# Fitting a nanobody to bacilliredoxin SRU_1493

This site on the bacterial protein bacilliredoxin SRU_1493 posed a mixed chemical problem. Methionines, proline, valine and a tyrosine ring offered a greasy surface, while nearby serines, backbone groups and arginines needed polar partners if water was to be displaced. A nanobody had to accommodate both.

Target sequence: MPYPKQMVEPMRKELTQLGVEELRTPDEVDAAFDQAEDETMLLVINSVCGCAAGNARPAVAKAKDATDHHPDRYLTVFAGQDLEATERTREYLAGIPPSSPFFALFRDGQPVYVVERKHIEGRNADVIARDLVEAFEAYCGDEEPPADAPSRPDPSSSGEGLPSTFQSIT

Starting nanobody: EVQLVESGGGLVQPGGSLTLSCAASGFTVSSYVMAWYRQAPGKKRELVAAILTTGTTGYMDSVKGRFTISRDNAKNSVYLQMNSLRAEDTAVYYCARPDDEDNRVLSWGQGTLVTVSS

Structure prediction before any mutation:
């Protein structure tokens, strides 16, 4: 059951005021992906959760300010609010477990880099923005991505600001 | 384990007030969206009020201005202050932690009955 419109409208505006295009229906999702050939797109799955408010949405603003390398389009769907649009979006992310908040960078309509909820919780917006900028610089140019370009952040501990060089023991 | 225990229900006259409490265990209430739902006899269960991790609150139109959701992080508890009660507020009230992905509640407590009658 969706939350009241007035409660979530500010969360939608946090992204749309940055120029992120909000997709509210499955048809809008399909239209966005029909245009994906020869483009890069960042998809943001928005959420009412605290890690979206404190970390994920602010990270978008920080990433947009921090680099000249951008995806051609920024898109968002709202998990738990626009249920059908979110479900349709996840069909383009087949094989990736659902989570929100969530980022996927698409190149030519295929996901090349993802940030799942587990990569967002416990990490501040600056760290997440750095991950996004590194992905943009690897994937959003005319040049082929480096052969060893990562497809996801280093799964560091939940400590804020830890470098991505921390090795997972688990 | 996650547990939510509602209390504070009872019989109250129209125009009266009542405070519902929800004691949580197995998780920290401030880290999640918390909500109150209600179910009147023969009706679907409906969202009444929610409080986000940021403290932002939201209400269904029928209760806005009369009901207030709040939380006490030290007691790991959520409250629903109900003022200006009406007969149509008669229901079993449930505290819940909606799922972050689709806002479904996978488990419910026993609920607390509120009866508004003269």
């Amino acid at each position: 059951m969706p939350y009241p419109k007035q409660m979530v409208e500010p969360m939608r505006k946090e992204l749309t005021q940055l120029g992120v295009e909000e997709l509210r229906t499955p048809d809008e999702v399909d239209a966005a992906f029909d245009q994906a050939e020869d483009e890069t797109m960042l998809l943001v799955i928005n959420s009412v959760c605290g890690c979206a408010a404190g970390n994920a949405r602010p990270a978008v603003a920080k990433a947009k300010d921090a680099t000249d390398h951008h995806p051609d389009r920024y898109l968002t769907v709202f998990a738990g609010q626009d249920l059908e649009a979110t479900e349709r979006t996840r069909e383009y992310l087949a094989g990736i477990p659902p989570s929100s908040p969530f980022f996927a960078l698409f190149r030519d309509g295929q996901p090349v880099y993802v940030v799942e909820r587990k990569h967002i919780e416990g990490r501040n917006a600056d760290v997440i923005a750095r991950d996004l900028v590194e992905a943009f610089e690897a994937y959003c140019g005319d040049e082929e991505p480096p052969a060893d370009a990562p497809s996801r952040p280093d799964p560091s501990s939940s400590g804020e600001g830890l470098p991505s060089t921390f090795q997972s023991i688990t | 384990e996650v547990q939510l225990v509602e209390s504070g229900g009872g019989l109250v006259q129209p125009g009266g007030s009542l405070t519902l409490s929800c004691a949580a265990s197995g998780f920290t209430v401030s880290s999640y969206v918390m909500a109150w739902y209600r179910q009147a006899p023969g009706k679907k269960r409906e969202l009444v009020a929610a409080i986000l991790t940021t403290g932002t609150t939201g209400y269904m139109d029928s209760v806005k201005g009369r009901f207030t959701i709040s939380r006490d992080n030290a007691k790991n508890s959520v409250y629903l202050q109900m003022n200006s009660l009406r007969a149509e507020d008669t229901a079993v009230y449930y505290c819940a932690r909606p799922d972050d992905e689709d806002n479904r509640v996978l488990s419910w407590g026993q609920g607390t009955l509120v009866t508004v009658s003269s």

Residues are numbered sequentially along each chain, without an antibody numbering scheme. Every structure and every effect on binding was a computational prediction, not a measurement.

Initially, the binder's Val33, Leu47, Ala50, Pro98 and Asn103 surrounded target Tyr3, and its CDR2 residue Leu52 lay against target Met7 and Met11. In the binder's CDR3, Asp100 and Glu101 formed salt bridges with target Arg117 and Arg90, respectively. This design was the first running best.

## Round 1: Ile51Tyr and Thr54Ser

Carrying Ile51Tyr and Thr54Ser, the binder was predicted to attach less firmly. In CDR2, Ile51 had grazed target Met7, and Thr54 target Ala53. The variant could not be placed reliably, so contacts offered no explanation. Neither mutation was kept.

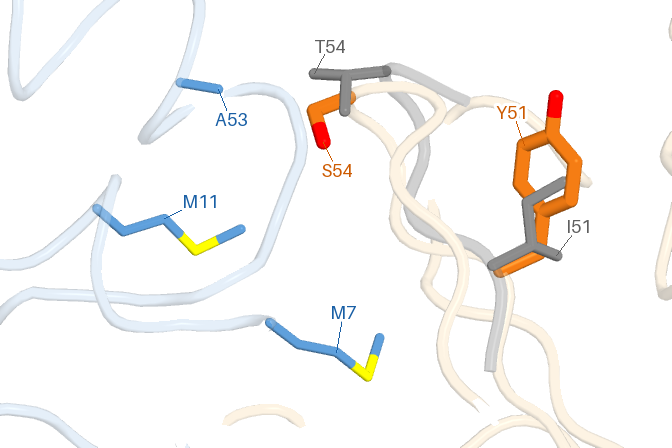
Ile51Tyr and Thr54Ser near target Met7, Met11 and Ala53, with old side chains gray, new ones orange and target residues blue. Throughout, dashed lines are the polar contacts of just the one model drawn; the text follows the consensus of the predictions, so the two can differ.

## Round 2: Ile51Trp and Gly58Val

The Ile51Trp and Gly58Val changes hurt predicted binding and were dropped. Both original CDR2 residues had brushed target Met7, and the glycine also target Pro4. The added bulk may have been hard to house, but the model gave no dependable arrangement to confirm it.

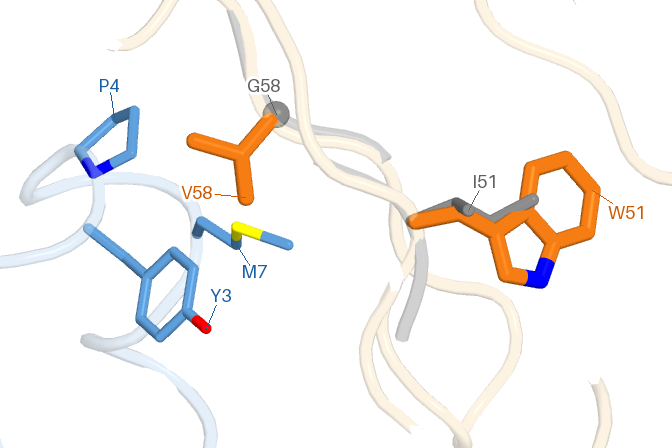
Ile51Trp and Gly58Val, laid onto the earlier pose, with target Tyr3, Pro4 and Met7.

## Round 3: Leu52Phe and Gly58Ala

Consider Leu52Phe with Gly58Ala, which tended to worsen modelled binding. A rigid ring replaced the leucine against target Met7 and Met11, and a methyl group was added near target Pro4. The variant's placement was uncertain, and neither mutation could be blamed alone. The starting design stood.

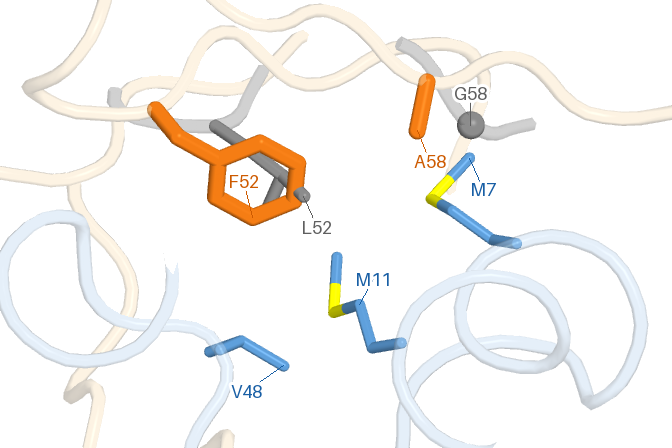
Leu52Phe and Gly58Ala with target Met7, Met11 and Val48.

## Round 4: Thr56Ile and Tyr59Met

With Thr56Ile and Tyr59Met, the binder was expected to hold more firmly. Before and after, these CDR2 positions only skimmed target Met7 and Pro4, respectively. Elsewhere, binder Leu47 gained contact with target Met1, binder Leu52 with target Val48, and binder Met60 with target Pro4, while binder Ala50 left target Met7. The nonpolar replacements perhaps helped their neighbours settle on the greasy surface. Both entered the running best.

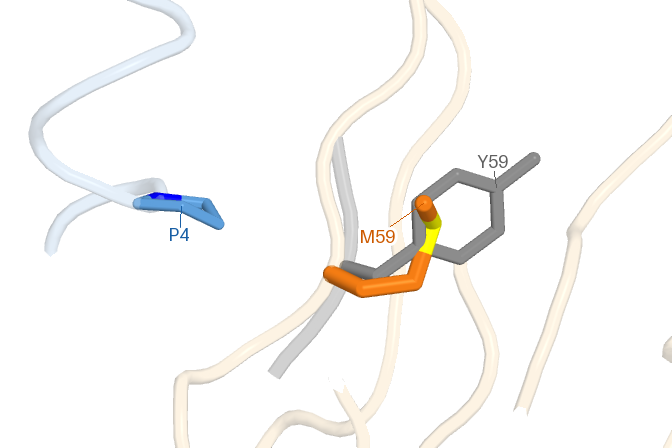
Tyr59Met beside target Pro4.

## Round 5: Thr57Ala and Pro98Leu

The Thr57Ala and Pro98Leu changes helped computed binding, and both were carried forward. Binder position 57 stayed at the fringe of target Met7, while Leu98 in CDR3 rested on target Tyr3, as the proline had.

Binder Leu52 now reached target Tyr3, binder Asp100 gained packing against target Cys49, and binder Glu101 traded a backbone hydrogen bond with target Gly80 for one with target Ser100. Removing proline's constraint may have let CDR3 adjust, although the mutations were not separated.

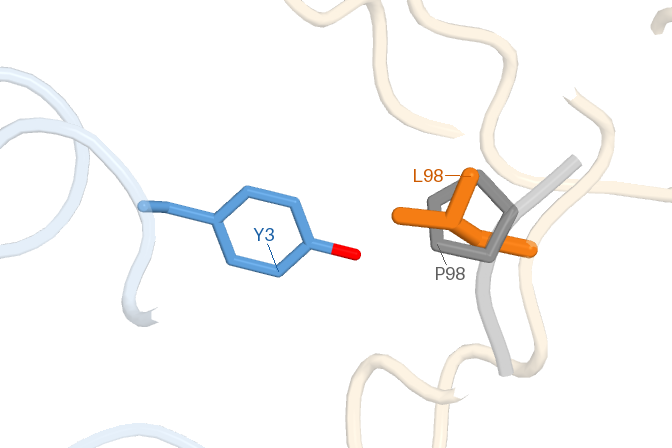
Pro98Leu beside target Tyr3.

## Round 6: Gly58Ile

Consider Gly58Ile, which greatly worsened predicted binding and was discarded. The glycine had sat just within reach of target Pro4 and Met7, and the variant had no trustworthy placement. A branched side chain may have lacked room there, or disturbed a backbone shape that glycine allowed.

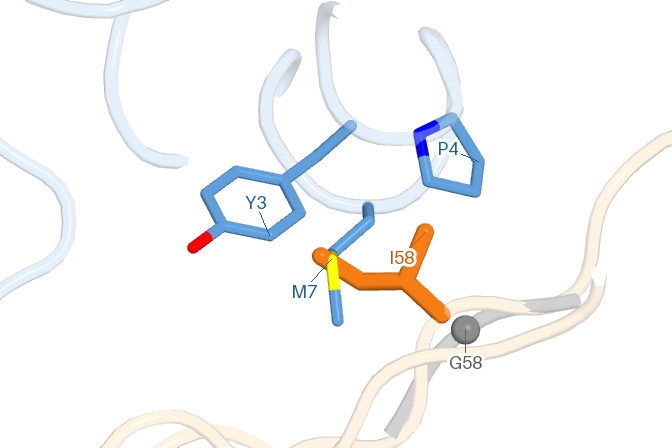
Gly58Ile, laid onto the earlier pose, with target Tyr3, Pro4 and Met7.

## Round 7: Met59Tyr

Carrying the reversion Met59Tyr, the binder was predicted to attach less firmly. Methionine had grazed target Pro4, and tyrosine grazed target Gln6 as well, but the binder's neighbouring Met60 lost its packing against target Pro4. Any effect therefore seemed indirect. Methionine stayed.

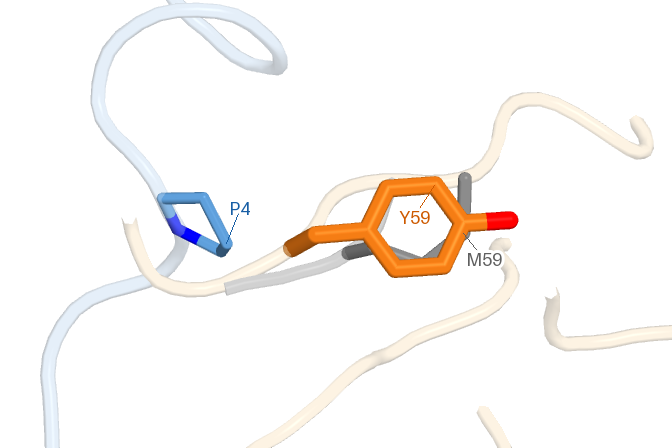
Met59Tyr beside target Pro4.

## Round 8: Asp100Trp

The Asp100Trp change severely hurt modelled binding. The CDR3 aspartate had lain against target Cys49 and formed a salt bridge with target Arg117. Tryptophan touched both but offered no charge, and binder Leu52 slipped off target Tyr3. A broad ring apparently could not replace the ion pair, and aspartate was retained.

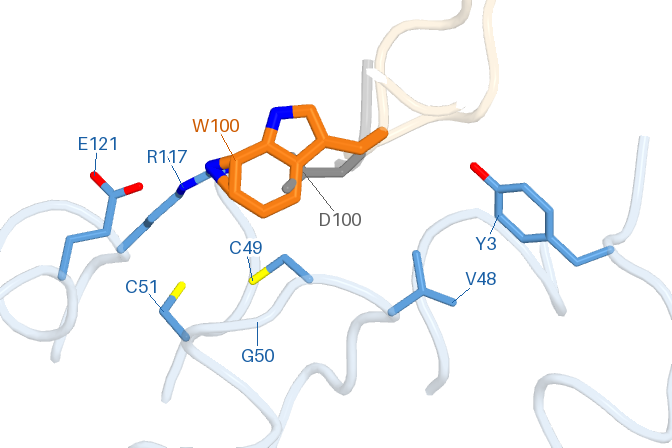
Asp100Trp among target residues including Tyr3, Val48, Cys49 and Arg117.

## Round 9: Gly58Trp and Asn103Leu

Consider Gly58Trp with Asn103Leu, which made computed binding far worse. In CDR3, Asn103 had nestled against target Tyr3 and Gly80, hydrogen bonding to the former and to the latter's backbone. Leucine's side chain could make no such bonds, and tryptophan added great bulk to CDR2. With no reliable complex to inspect, the cause remained open. Both were rejected.

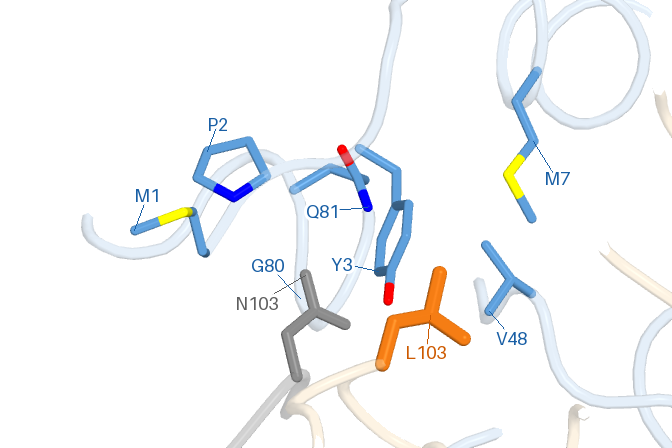
Asn103Leu with target residues including Met1, Tyr3 and Gly80.

## Round 10: Ala50Met and Thr53Gly

With Ala50Met and Thr53Gly, the binder was expected to hold less firmly. In CDR2, methionine kept alanine's contact with target Tyr3 and added target Pro4, while glycine gave up threonine's light touch on target Gly50. Binder Val33 and Leu98 both lost target Tyr3, and binder Asn103 lost its hydrogen bond to target Gly80. The longer side chain may have displaced its neighbours. Neither mutation was kept.

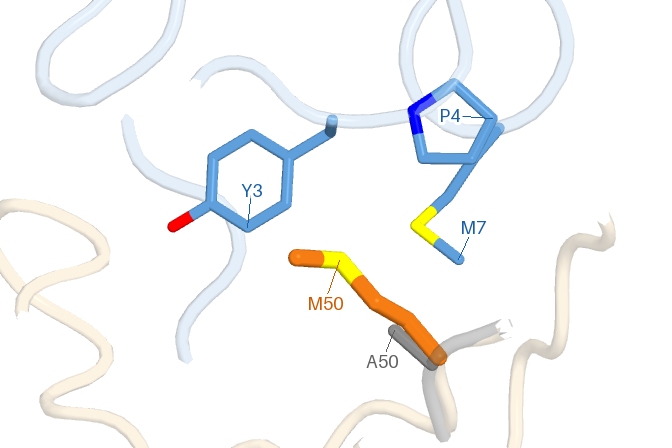
Ala50Met with target Tyr3, Pro4 and Met7.

## Round 11: Ala57Thr and Met59Tyr

Together, the Ala57Thr and Met59Tyr changes were about neutral for predicted binding and were not adopted. Their faint contacts with target Met7 and Pro4 persisted. Binder Met60 again lost target Pro4, this time without a clear penalty, so that contact alone could not explain round 7.

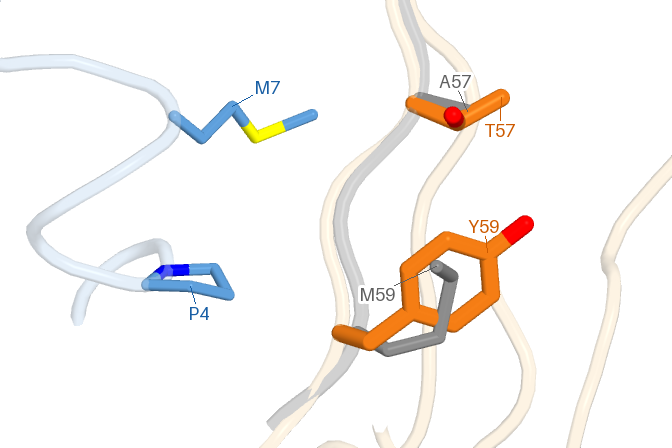
Ala57Thr and Met59Tyr with target Pro4 and Met7.

## Round 12: Leu52Phe and Ile56Thr

Consider Leu52Phe with Ile56Thr, which tended to leave modelled binding alone. Phenylalanine kept leucine's contacts with target Tyr3, Met7 and Val48 and added Met11, whereas threonine lost isoleucine's slight reach to those methionines. Other contacts were traded: binder Glu101 gained a salt bridge with target Arg90, for example, while binder Ala50 left target Tyr3. Tolerance of the ring here cast suspicion on Gly58Ala in round 3. The running best was unchanged.

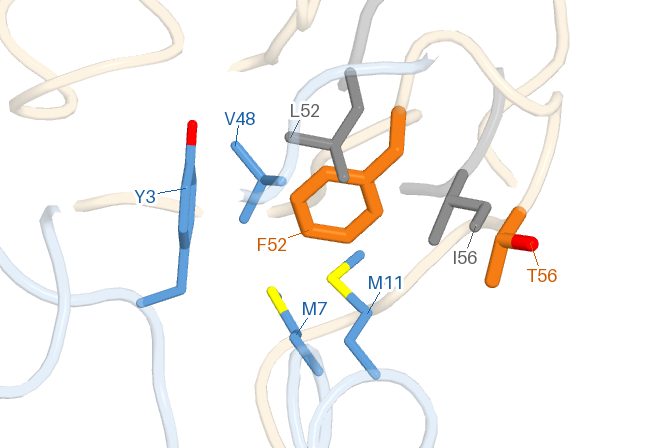
Leu52Phe and Ile56Thr with target Tyr3, Met7, Met11 and Val48.

## Round 13: Ala57Tyr

Carrying Ala57Tyr, the binder was predicted to attach with about equal firmness. Like alanine, the much larger tyrosine merely brushed target Met7, suggesting a position with spare room but little to grip. Alanine stayed.

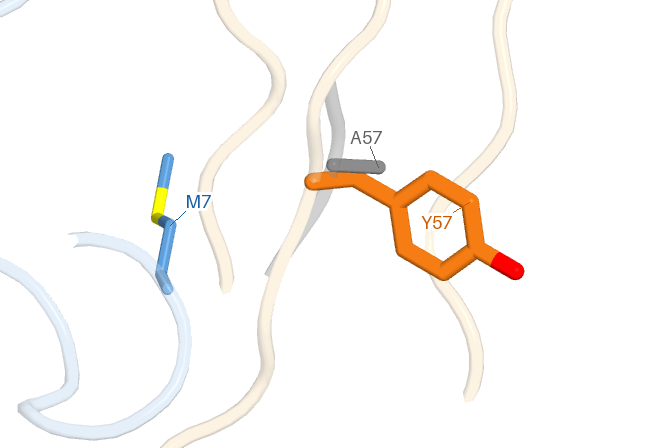
Ala57Tyr beside target Met7.

## Round 14: Gly58Phe and Asn103Met

The Gly58Phe and Asn103Met changes hurt computed binding. Unlike glycine, phenylalanine pressed against target Pro4, Gln6 and Met7. Methionine lay against target Met1 and Tyr3 without asparagine's hydrogen bonds. The binder shifted, gaining CDR3 contacts with target Tyr3, Ala79 and Gln81, but its Ala50 and Leu52 lost target Tyr3, and its Leu52 also lost target Val48. New contacts seemingly failed to repay the disrupted packing, and the pair was dropped.

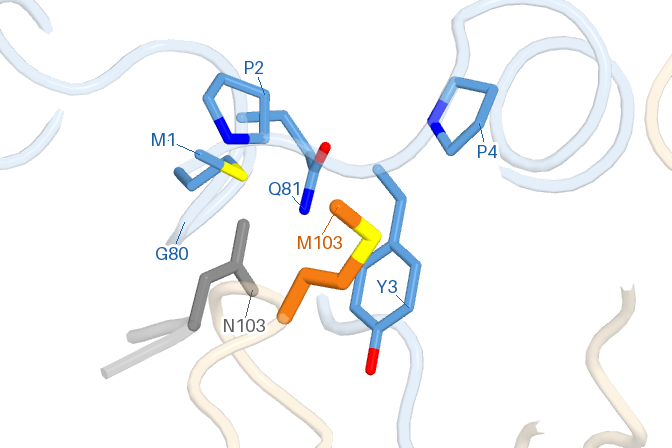
Asn103Met with target residues including Met1, Tyr3, Gly80 and Gln81.

## Round 15: Asn103Gly

Consider Asn103Gly, which improved predicted binding and joined the running best. Glycine surrendered asparagine's hydrogen bonds and only skimmed target Tyr3 and Gly80, while binder Leu52 and Leu98 lost their packing against target Tyr3. These losses did not explain the gain. Glycine may have relieved crowding or backbone strain in CDR3.

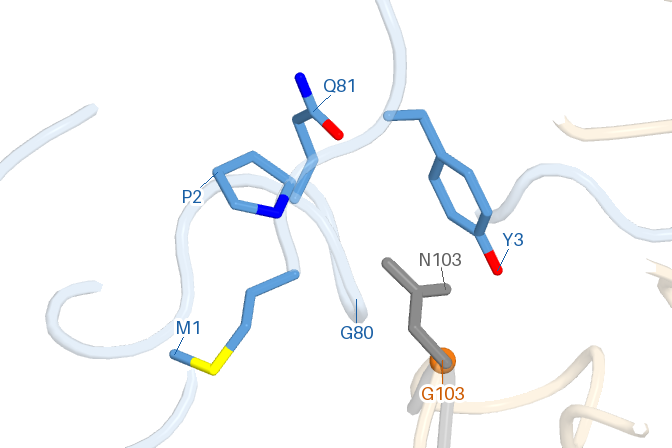
Asn103Gly with target residues including Met1, Tyr3 and Gly80.

## Round 16: Thr53Pro and Asp100Thr

With Thr53Pro and Asp100Thr, the binder was expected to hold far less firmly. Proline lost the light contacts of binder Thr53 with target Cys49 and Gly50. Binder Asp100 had made a backbone hydrogen bond to target Ser47, packed against target Cys49 and paired with target Arg117; its replacement only grazed target Tyr3, Ser47 and Val48. The missing charge was a likely cause, given round 8, though proline may have contributed. Both were discarded.

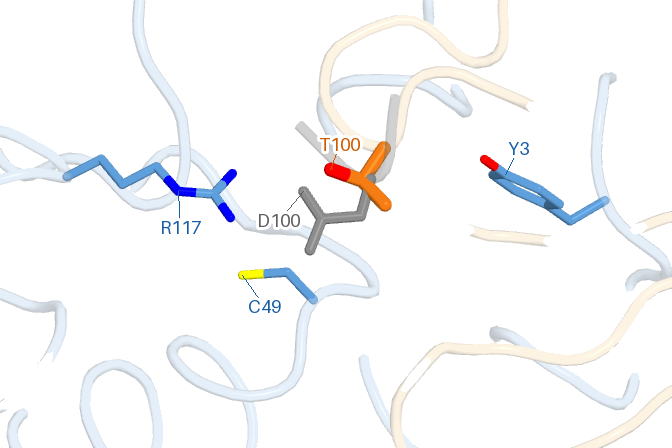
Asp100Thr with target Tyr3, Cys49 and Arg117.

## Round 17: Ala57Thr

The Ala57Thr change was roughly neutral for modelled binding, and alanine remained. Either side chain made only glancing contact with target Met7. This indifference hinted that Pro98Leu had mattered more in round 5, although the surrounding sequence had since changed.

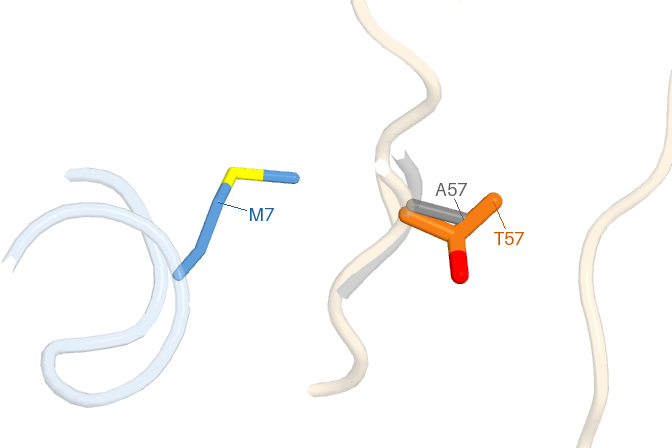
Ala57Thr beside target Met7.

## Round 18: Asp102Ala

Consider Asp102Ala, which sharply worsened predicted binding and was rejected. The aspartate had only brushed target Gly80 and Leu83, and alanine still brushed the former. However, binder Asp100 lost its backbone hydrogen bond to target Ser47. Binder Glu101 lost its own to target Ser100 and its packing against target Arg117, despite gaining a salt bridge with target Arg90. Binder Asp102 may therefore have supported the shape of CDR3.

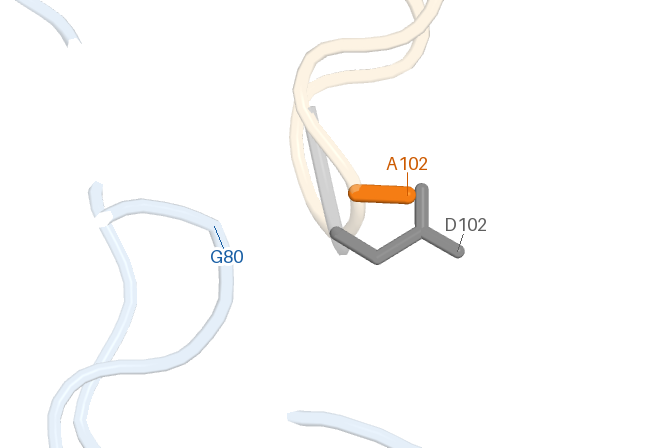
Asp102Ala beside target Gly80.

## The resulting design

Overall best sequence: EVQLVESGGGLVQPGGSLTLSCAASGFTVSSYVMAWYRQAPGKKRELVAAILTTGIAGMMDSVKGRFTISRDNAKNSVYLQMNSLRAEDTAVYYCARLDDEDGRVLSWGQGTLVTVSS

This nanobody carried Thr56Ile, Thr57Ala, Tyr59Met, Pro98Leu and Asn103Gly. It was predicted to bind far better than the starting design, with moderate confidence in the modelled interface.

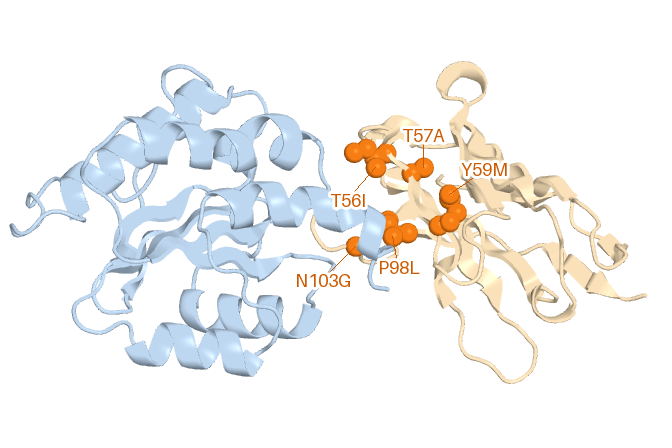
The final complex, with the target pale blue, the binder pale orange and side chains that differ from the start as orange spheres.

## What this target wants from a binder

The predictions favored an acidic CDR3. Binder Asp100 paired with target Arg117 and met target Ser47 and Cys49, while binder Glu101, never itself varied, engaged target Ser99, Ser100 and Arg117. Binder Asp102 mattered despite scant contact. Every variant lacking either aspartate fared far worse. Nearby, glycine was preferred at binder position 103, and leucine at 98 arrived as part of an improving pair.

On the greasy side, the favored design set binder Val33 and the small Ala50 against target Tyr3, and binder Leu52 against target Met7 and Val48, where phenylalanine was tolerated in one pairing. From the framework, Met60 covered target Pro4 and Lys64 hydrogen bonded to target Gln6. The binder's nonpolar Ile56 and Met59 helped together, while its position 57 accepted alanine, threonine or tyrosine.

The predictions argued against enlarging binder Gly58, since every variant that did so fared worse, although only isoleucine was tested alone. Bulkier residues at binder positions 50 and 51, and glycine or proline at 53, were also disfavored, on the weaker evidence of paired mutations.